User: What surface does this antibody Fv cover on its target, a ribosomal protein eL8/eL30/eS12/Gadd45 domain-containing protein from Lactobacillales?

Target: MVIDQTQKLMNLIGLAMRAGKIITGEELVLKALIAGKLKLVFIASDAGSATTKKLNDKTTYYHVPIHDQLSTEQLTKAIGRPRKIIGINDAGFAKGMVKLM

Starting design: VH: QVQLVESGGGVVRPGRSLRLSCAASGFDLDLYGTNWVRQAPGKGLEWVAYISASGNTIYYRDSVKGRFTISRDDSKNTLYLQMNSLRTEDTAVYYCARLMEFLRGSGSFYRYPVVWGLGTTVTVSS VL: DIVMTQSPLSLSVTPGEPASISCRSSQSLVNSKGKDLLDWYLQKPGHSPQLLIYLASNRASGVPDRFSGSGSGTEYTLKISRVEAEDVGVYYCMQSLDTTLTFGQGTKLEIK

Predicted complex (target, then binder):
């Protein structure tokens, strides 16, 4: 069976979650972002416009890449719990994820 | 501290080659899109080449296509510009620049430079 | 290529006075998400360029609030409410809508 890039990305997010390298939830992600601890942010493609603007503004200000092409459903499947926003705090995982984009 | 430092510039005759390097510190190059931008003496800014964060998308300005090659060595956190068949009109200060872009599953919409290097001078003359 | 036209090309300002620089594009810079893909840079004498304003109206980190950007579509303006000596340099607008990025010709700002 051929696994497309999206499924590979979701699998790698799941691995990062199990390895303790993901921060989840808007408040904790924003805190980690401001503290300079994040290498990459995911926001669900179906997140609300106010939340999306806030995350886009903050990631731009702190110079952190943001990805917005996975739905809430896809992020939930990847990490095993419902989340619209996650942050990657490990450079190795972030680099692997970027290669799958 | 985020920094980009270019090197490898020099004085060469037309038709020769140079390889520019851009060493990044304070961040990982393969998490961001990157440009080369040049500025001829007394002139404005001119975009030269782009490489995406993944390395899968590369664009060149038409006047350098086929002569210049952008590449990256992730283990050295270094961006390169291989410049072949140099012409007098390639004379410029060359900057590397880290972009701010949305990383999307299909690429990025925003490719505007955010962090600029110090520049390295290339002079092509007889 | 999208042509970017700045005016004026040169500007001499008394310290404390306002300054205004305009930028016009040969086509709309609004993308499918309604964002204006127009940015402003300052190149101080002897230095590399630095980002001032991104996406038409957003100040970059560390940029004083006396700088503001406005406009949409094909016409954009950079304003400095009170020019200071440190603002000397060449100002460029740039579009990132097209694969080929293009800059305006530059506006040289000097102090009287």
């Amino acid at each position: 069976m051929v696994i497309d890039q999206t499924q590979k990305l979701m699998n790698l997010i799941g691995l990062a979650m199990r390895a303790g390298k993901i921060i989840t939830g808007e408040e904790l992600v924003l805190k980690a972002l401001i503290a300079g601890k994040l290498k990459l942010v995911f926001i669900a493609s179906d997140a609300g416009s106010a939340t999306t603007k806030k995350l886009n503004d903050k990631t731009t200000y702190y110079h952190v890449p943001i990805h917005d092409q996975l739905s809430t459903e896809q992020l939930t499947k990847a990490i095993g719990r419902p989340r619209k926003i996650i942050g990657i705090n490990d450079a190795g995982f972030a680099k692997g994820m970027v290669k799958l984009m | 501290q985020v920094q980009l430092v270019e090197s490898g510039g020099g004085v060469v005759r037309p038709g020769r080659s140079l390889r520019l390097s851009c060493a990044a510190s304070g961040f990982d190059l393969d998490l961001y899109g990157t440009n080369w931008v040049r500025q001829a003496p007394g002139k404005g800014l001119e975009w030269v080449a782009y490489i995406s964060a993944s390395g899968n998308t590369i664009y060149y300005r038409d006047s350098v296509k086929g002569r210049f090659t952008i590449s990256r060595d992730d283990s050295k956190n270094t961006l390169y510009l291989q410049m072949n068949s140099l012409r007098t009109e390639d004379t410029a200060v060359y900057y590397c620049a880290r972009l701010m872009e949305f990383l999307r599953g299909s690429g990025s919409f925003y490719r505007y430079p955010v962090v600029w290097g110090l520049g390295t001078t290339v002079t092509v003359s007889s | 290529d999208i042509v970017m036209t700045q005016s004026p090309l040169s500007l001499s300002v008394t310290p404390g006075e306002p300054a205004s620089i305009s930028c016009r594009s040969s086509q709309s810079l609004v993308n499918s998400k309604g964002k204006d893909l127009l940015d402003w840079y300052l190149q101080k004498p002897g230095h590399s360029p630095q980002l001032l304003i991104y996406l038409a109206s957003n100040r970059a980190s560390g940029v004083p609030d006396r700088f503001s950007g406005s406009g949409s579509g094909t016409e954009y303006t950079l304003k400095i409410s009170r020019v200071e000596a440190e603002d000397v340099g060449v100002y460029y607008c740039m579009q990132s809508l097209d694969t080929t990025l293009t800059f305006g010709q530059g506006t040289k700002l000097e102090i009287k």

Expert: It covers a target loop around H63, P65 and I66, with the helix carrying N56, T60 and Y61 on one side and the helix carrying K95, V98 and K99 on the other. VH makes most of the contacts, through CDR-H1 and CDR-H3, while VL Y54 and S61 rest on target T60 and Y61. Numbering is sequential along each chain. Every structure and effect on binding here is computed, not measured.

User: Is VH G105K predicted to weaken or strengthen binding?

Expert: It weakens predicted binding, so the starting design remains the template, meaning the best design so far. VH G105, in CDR-H3, only grazes target Q69, and the lysine variant has no reliable placement on the target. The loop may need glycine's small size or flexibility.

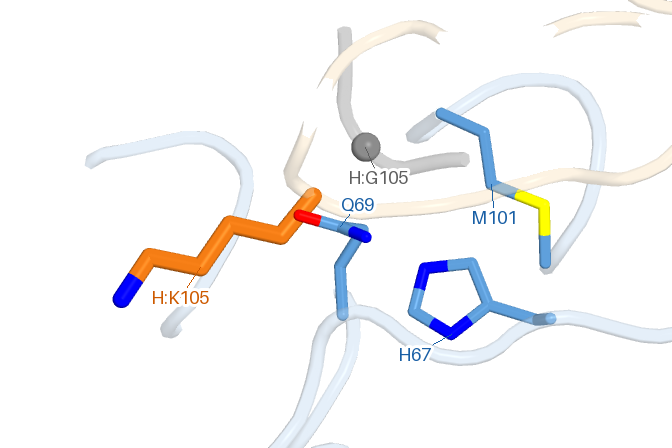
VH G105K is laid onto the earlier pose near target H67, Q69 and M101, with the old residue gray, the new one orange and the target's residues blue. The close-ups each come from a single predicted structure, whose polar contacts are dashed; the discussion ignores those that don't recur across predictions.

User: Would you expect VH L103S to loosen the binder's hold?

Expert: Yes, the modelled hold loosens. VH L103 lies against target P65 and M101, and its backbone hydrogen-bonds to that of I66. With serine the pose is uncertain. Serine has the same backbone groups, so the likelier cost is the loss of leucine's nonpolar packing.

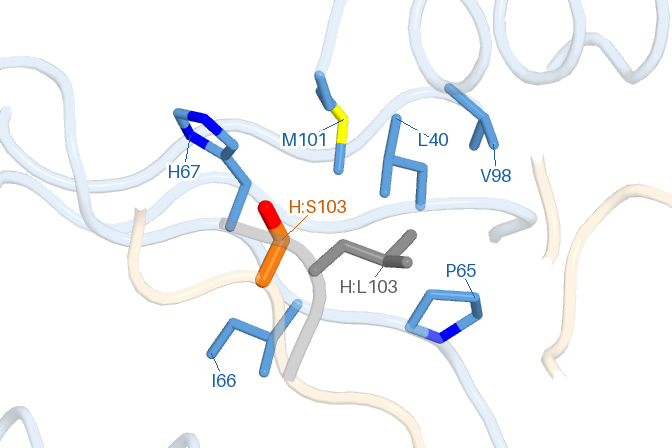
VH L103S is shown with target P65, I66 and M101.

User: Do VH L103I, G105E and Y112H together make the binder stickier in the prediction?

Expert: No, it is predicted to be far less sticky. Isoleucine moves a branch next to the backbone that pairs with target I66, glutamate adds charge where glycine skims Q69, and histidine replaces a tyrosine that brushes T60. No dependable pose emerges, and the blame cannot be divided among these CDR-H3 mutations.

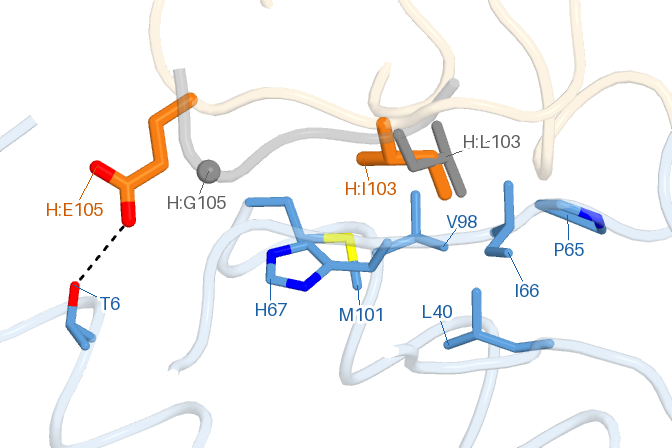
VH L103I and G105E are shown with target P65, I66, H67 and M101.

User: Does the variant with VH L31Y, VH L103N and VL S61W outperform the template at predicted binding?

Expert: No, it is predicted to underperform badly. In the template, VH L31 of CDR-H1 nestles against target A94, K95 and V98, and VL S61 of CDR-L2 meets Y61. Large rings might crowd either site, while asparagine puts a polar amide where leucine meets target P65 and M101. The variant's placement is too uncertain to tell which matters.

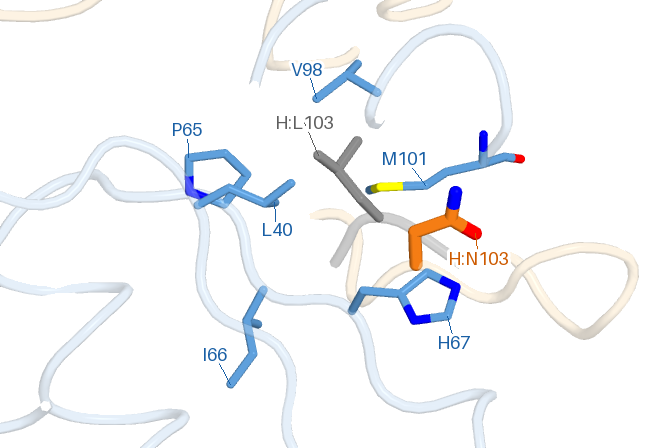
VH L103N is shown with target P65, I66 and M101.

User: Is VH S54I expected to increase affinity?

Expert: No, a large decrease is expected. VH S54, in CDR-H2, sits just within reach of target V98 and K99, and the isoleucine variant finds no convincing pose. Its branched side chain may be too bulky beside this helix.

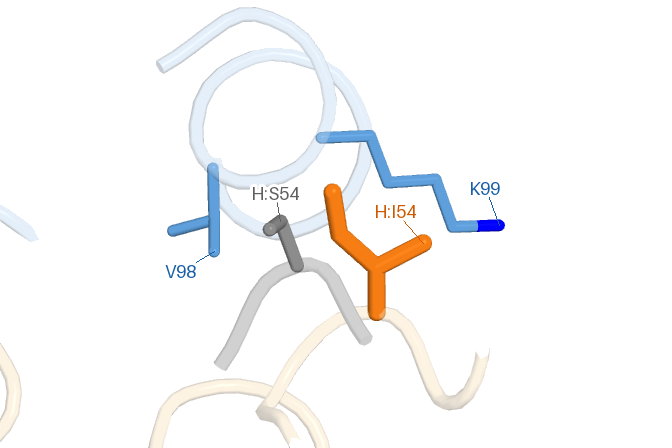
VH S54I is shown with target V98 and K99.

User: Would VH D30G be a step backward?

Expert: No, it is a large predicted step forward and becomes the template. VH D30 leans on target K95 without forming a salt bridge, whereas glycine only brushes K95 and V98. These contacts do not explain the gain. Glycine may let CDR-H1 settle better, or spare the cost of stripping water from a carboxylate.

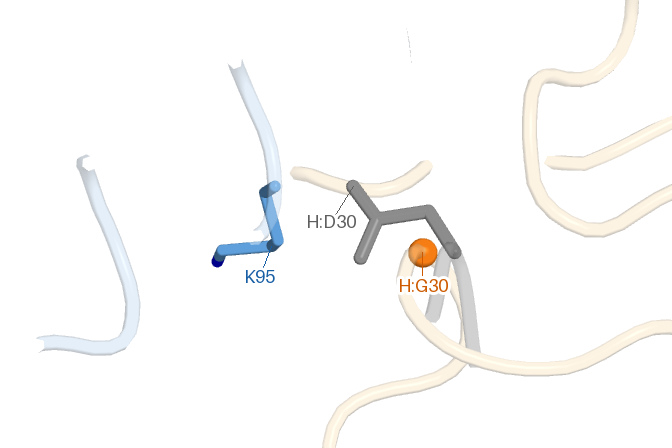
VH D30G is shown with target K95.

User: Does VH E101G weaken or strengthen modelled binding?

Expert: Neither; predicted binding is about steady, and the mutation is not kept. VH E101 has no consistent partner on the target, and glycine comes only lightly against V64, P65 and I66. This CDR-H3 side chain seems dispensable.

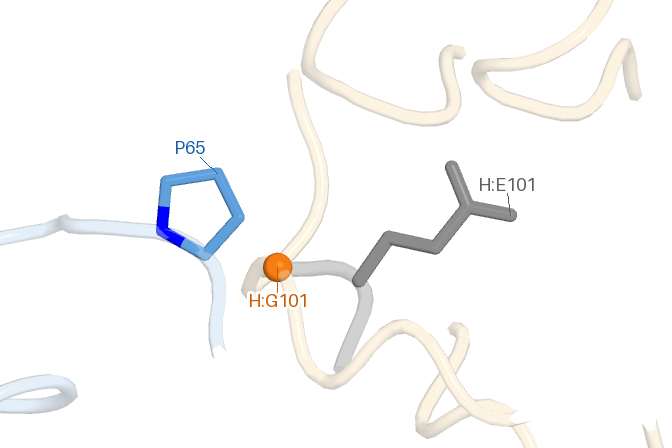
VH E101G is shown with target P65.

User: Would you expect VH Y32F, A53P and E101G together to loosen the hold?

Expert: No, the predicted hold tightens, and all three enter the template. VH F32 gives up tyrosine's hydrogen bond to the target H63 backbone but packs against V64 as well as H63 and P65. VH P53, like alanine, just reaches target V98, and VH G101 now forms a backbone hydrogen bond with I66. Target H63 also gains packing from VH V2 and a hydrogen bond from VH R98. E101G alone is neutral, so the gain appears to need at least one of its companions.

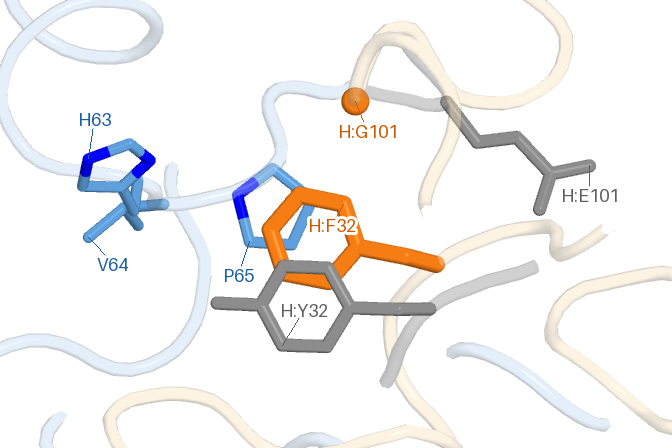
VH Y32F and E101G are shown with target H63, V64 and P65.

User: Are VH F32M, F102Y and L103Y predicted to make the binder stickier?

Expert: No, it is modelled as less sticky. VH M32 keeps the same target partners, and VH Y102 adds a hydrogen bond to D68 while staying against N56 and I66. VH Y103 retains target I66 and M101 but trades P65 for H67. Losing that proline contact, or the ring at VH 32, could outweigh the new bond, though neither is tested alone.

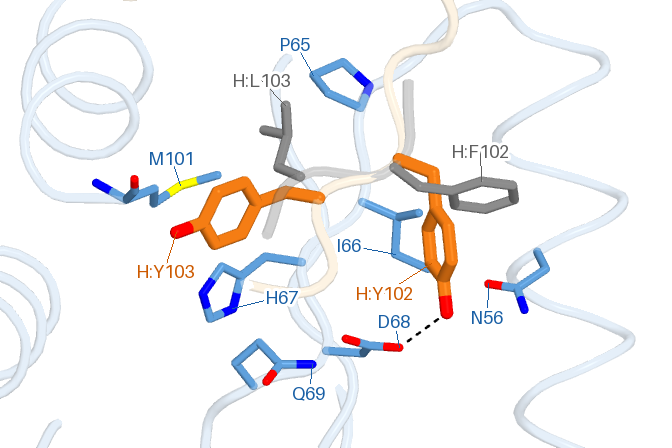
VH L103Y and F102Y are shown with target N56, P65, H67 and D68.

User: Should the VH S108A variant outperform the template?

Expert: No, it underperforms in the prediction. Neither residue at this CDR-H3 position makes lasting contact with the target, but VH M100 loses its packing against target T60. The serine hydroxyl may help shape the loop.

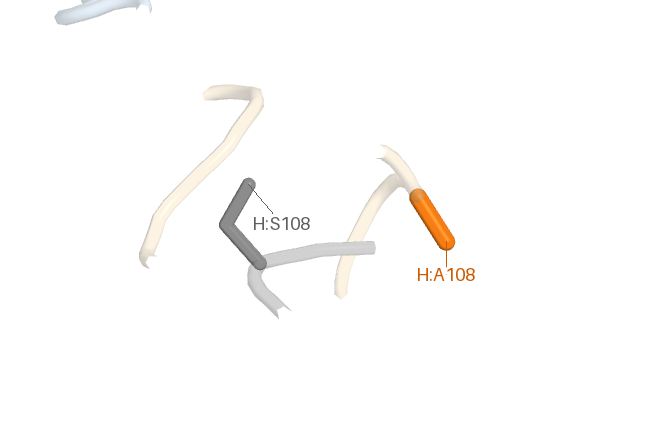
VH S108A is shown with the old binder laid onto the new pose and no target residue close enough to draw.

User: Is VH M100H expected to raise affinity?

Expert: No, little change is expected, and the template keeps methionine. VH M100 rests on target T60, while histidine finds no stable contact. That packing seems to be worth little, so its loss probably does not explain the S108A result.

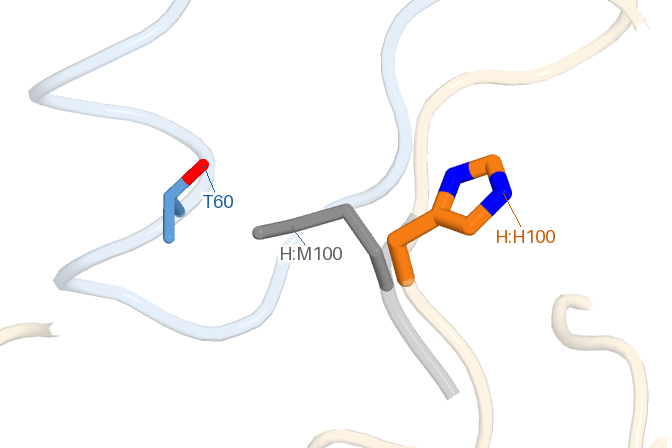
VH M100H is shown with target T60.

User: Would VH R104F set the binder back?

Expert: Yes, predicted binding worsens. Both side chains merely skim target D68 and Q69, so the contacts offer no explanation. Arginine may suit an exposed spot near acidic D68 better than a nonpolar ring does.

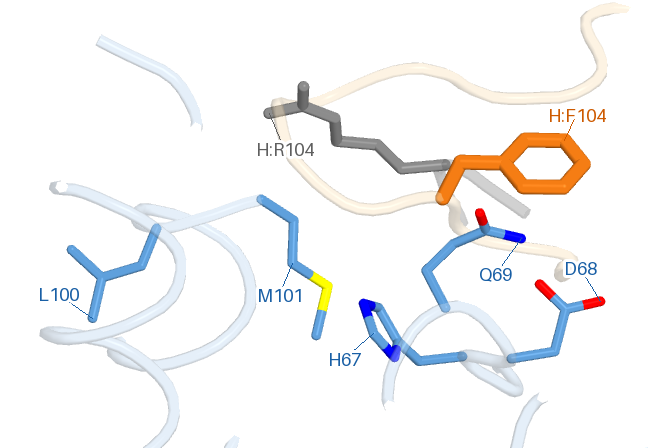
VH R104F is shown with target H67, D68 and Q69.

User: Does VH P53Y weaken or strengthen computed binding?

Expert: It greatly weakens computed binding. Proline lightly touches target V98, whereas tyrosine presses against V98 and M101, and VH L31 loses its contact with target K39. The ring plausibly makes room for itself at the expense of neighbouring CDR-H1.

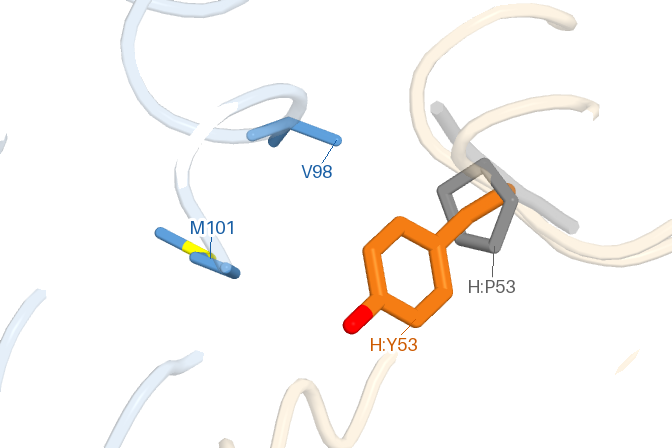
VH P53Y is shown with target V98 and M101.

User: Would you expect VH S108R to loosen the hold?

Expert: Yes, a looser hold is predicted. Arginine, like serine, has no regular contact with the target here. Since a small and a large replacement both fare worse, serine may have a role within CDR-H3 itself.

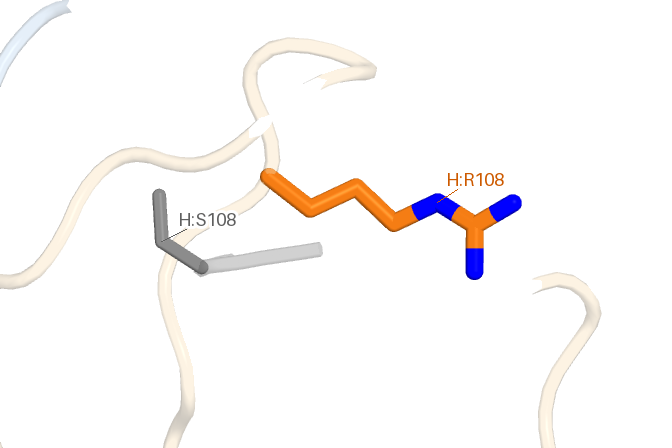
VH S108R is shown with the old binder laid onto the new pose and no target residue within drawing range.

User: Does VH S54R make the modelled binder stickier?

Expert: No, it is predicted to be much less sticky. In this template VH S54 sits against target K99. Arginine keeps that contact and adds a hydrogen bond to the K99 backbone, but brings positive charge near a lysine. Because uncharged isoleucine also does badly here, bulk is the simpler shared explanation.

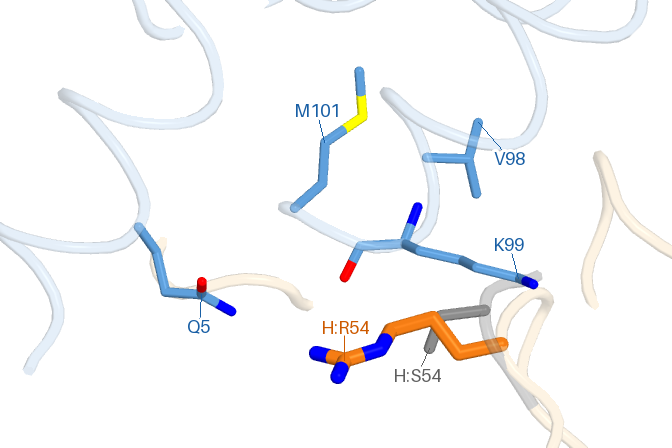
VH S54R is shown with target V98, K99 and M101.

User: Does the VH F102Q variant outperform the template at predicted binding?

Expert: Yes, it is predicted to do better and becomes the template. Glutamine preserves phenylalanine's packing against target N56 and I66 and adds a hydrogen bond to T60. VH L103 gains contact with target Q69, while VH M100 leaves T60. An amide probably suits this partly polar patch better than a ring.

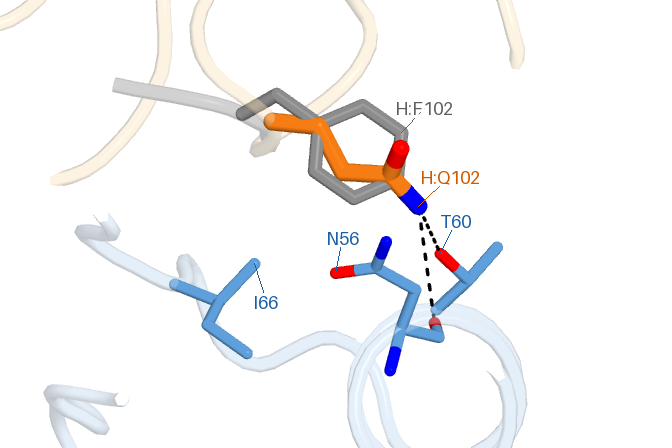
VH F102Q is shown with target N56, T60 and I66.

User: Are VH G30H, S54F and G101A together expected to increase affinity?

Expert: No, a steep decrease is expected. Each enlarges a small residue: VH G30 near target V98, VH S54 against K99, and VH G101 paired with the I66 backbone. The variant cannot be placed reliably. Crowding would fit the other results at VH 54, but no single mutation can be blamed.

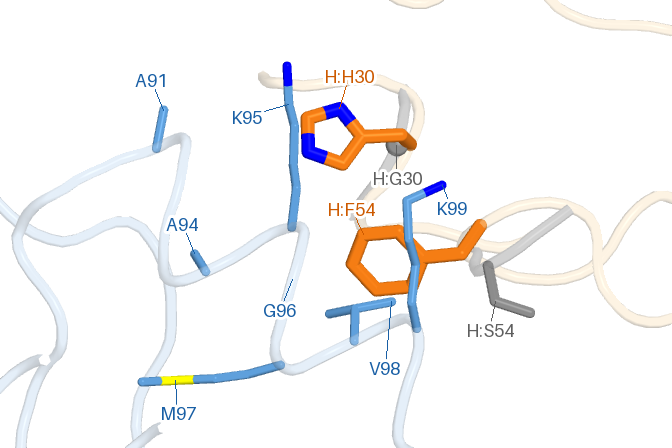
VH S54F and G30H are laid onto the earlier pose near target K95, V98 and K99.

User: Would VH G107Q be a step backward?

Expert: Yes, predicted binding worsens sharply. VH G107 grazes target Q69, while glutamine has no settled contact. VH L103 leaves target Q69 and returns to P65, M101 and the I66 backbone. Meanwhile VH Q102 loses its bond to target T60, and VH F109 loses M101. Glycine may permit a CDR-H3 shape that glutamine disfavors.

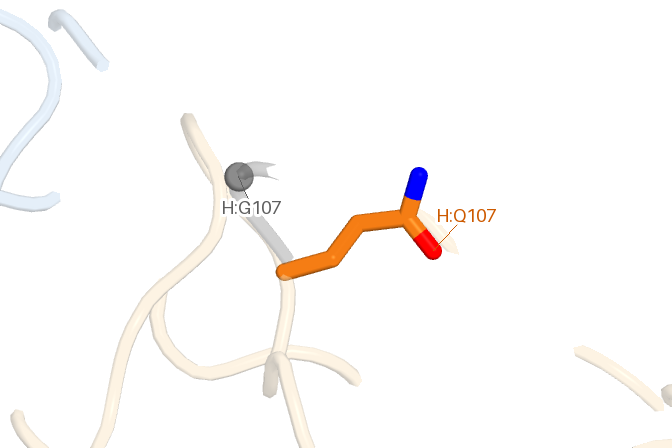
VH G107Q is shown with the old binder laid onto the new pose and no target residue near enough to draw.

User: Which design comes out best overall?

Expert: The one carrying VH D30G, Y32F, A53P, E101G and F102Q, with VL unchanged. It is predicted to bind far better than the start, and its interface is modelled with confidence.

Final design: VH: QVQLVESGGGVVRPGRSLRLSCAASGFDLGLFGTNWVRQAPGKGLEWVAYISPSGNTIYYRDSVKGRFTISRDDSKNTLYLQMNSLRTEDTAVYYCARLMGQLRGSGSFYRYPVVWGLGTTVTVSS VL: DIVMTQSPLSLSVTPGEPASISCRSSQSLVNSKGKDLLDWYLQKPGHSPQLLIYLASNRASGVPDRFSGSGSGTEYTLKISRVEAEDVGVYYCMQSLDTTLTFGQGTKLEIK

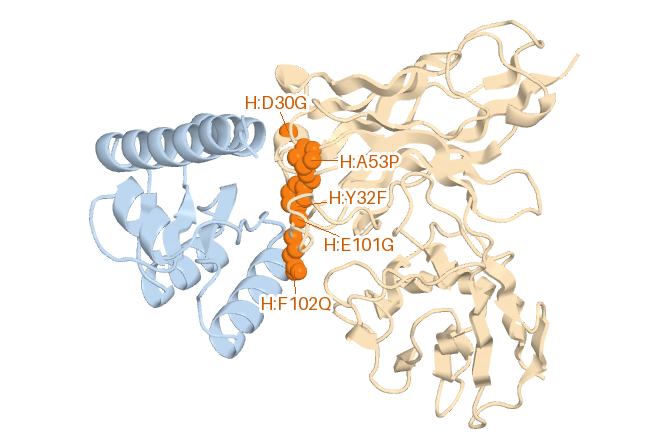
The whole final complex is shown with the target pale blue, the binder pale orange and the side chains that differ from the start as orange spheres.

User: What does this target want from a binder?

Expert: Along the target's central loop, the predictions favor nonpolar packing and backbone pairing. VH F32 covers H63, V64 and P65, VH F109 covers P65 and M101, and VH G101 pairs with I66. VH V2 and R98 also engage H63. Leucine is favored at VH 103, which ends up against target H67 and Q69, and glutamine at VH 102, where it can both pack and hydrogen-bond to T60.

By the target's K95 helix, VH L31 supplies nonpolar packing, and VH D28 rests on K95 while forming a salt bridge with nearby K39. Around them the predictions favor compact residues: glycine at VH 30, proline at 53 and serine at 54.

They disfavor bulk at VH 53 and 54, even when it adds contacts. They also favor keeping VH R104, G105, G107 and S108, which hardly meet the target but may hold CDR-H3 in the shape that fits it.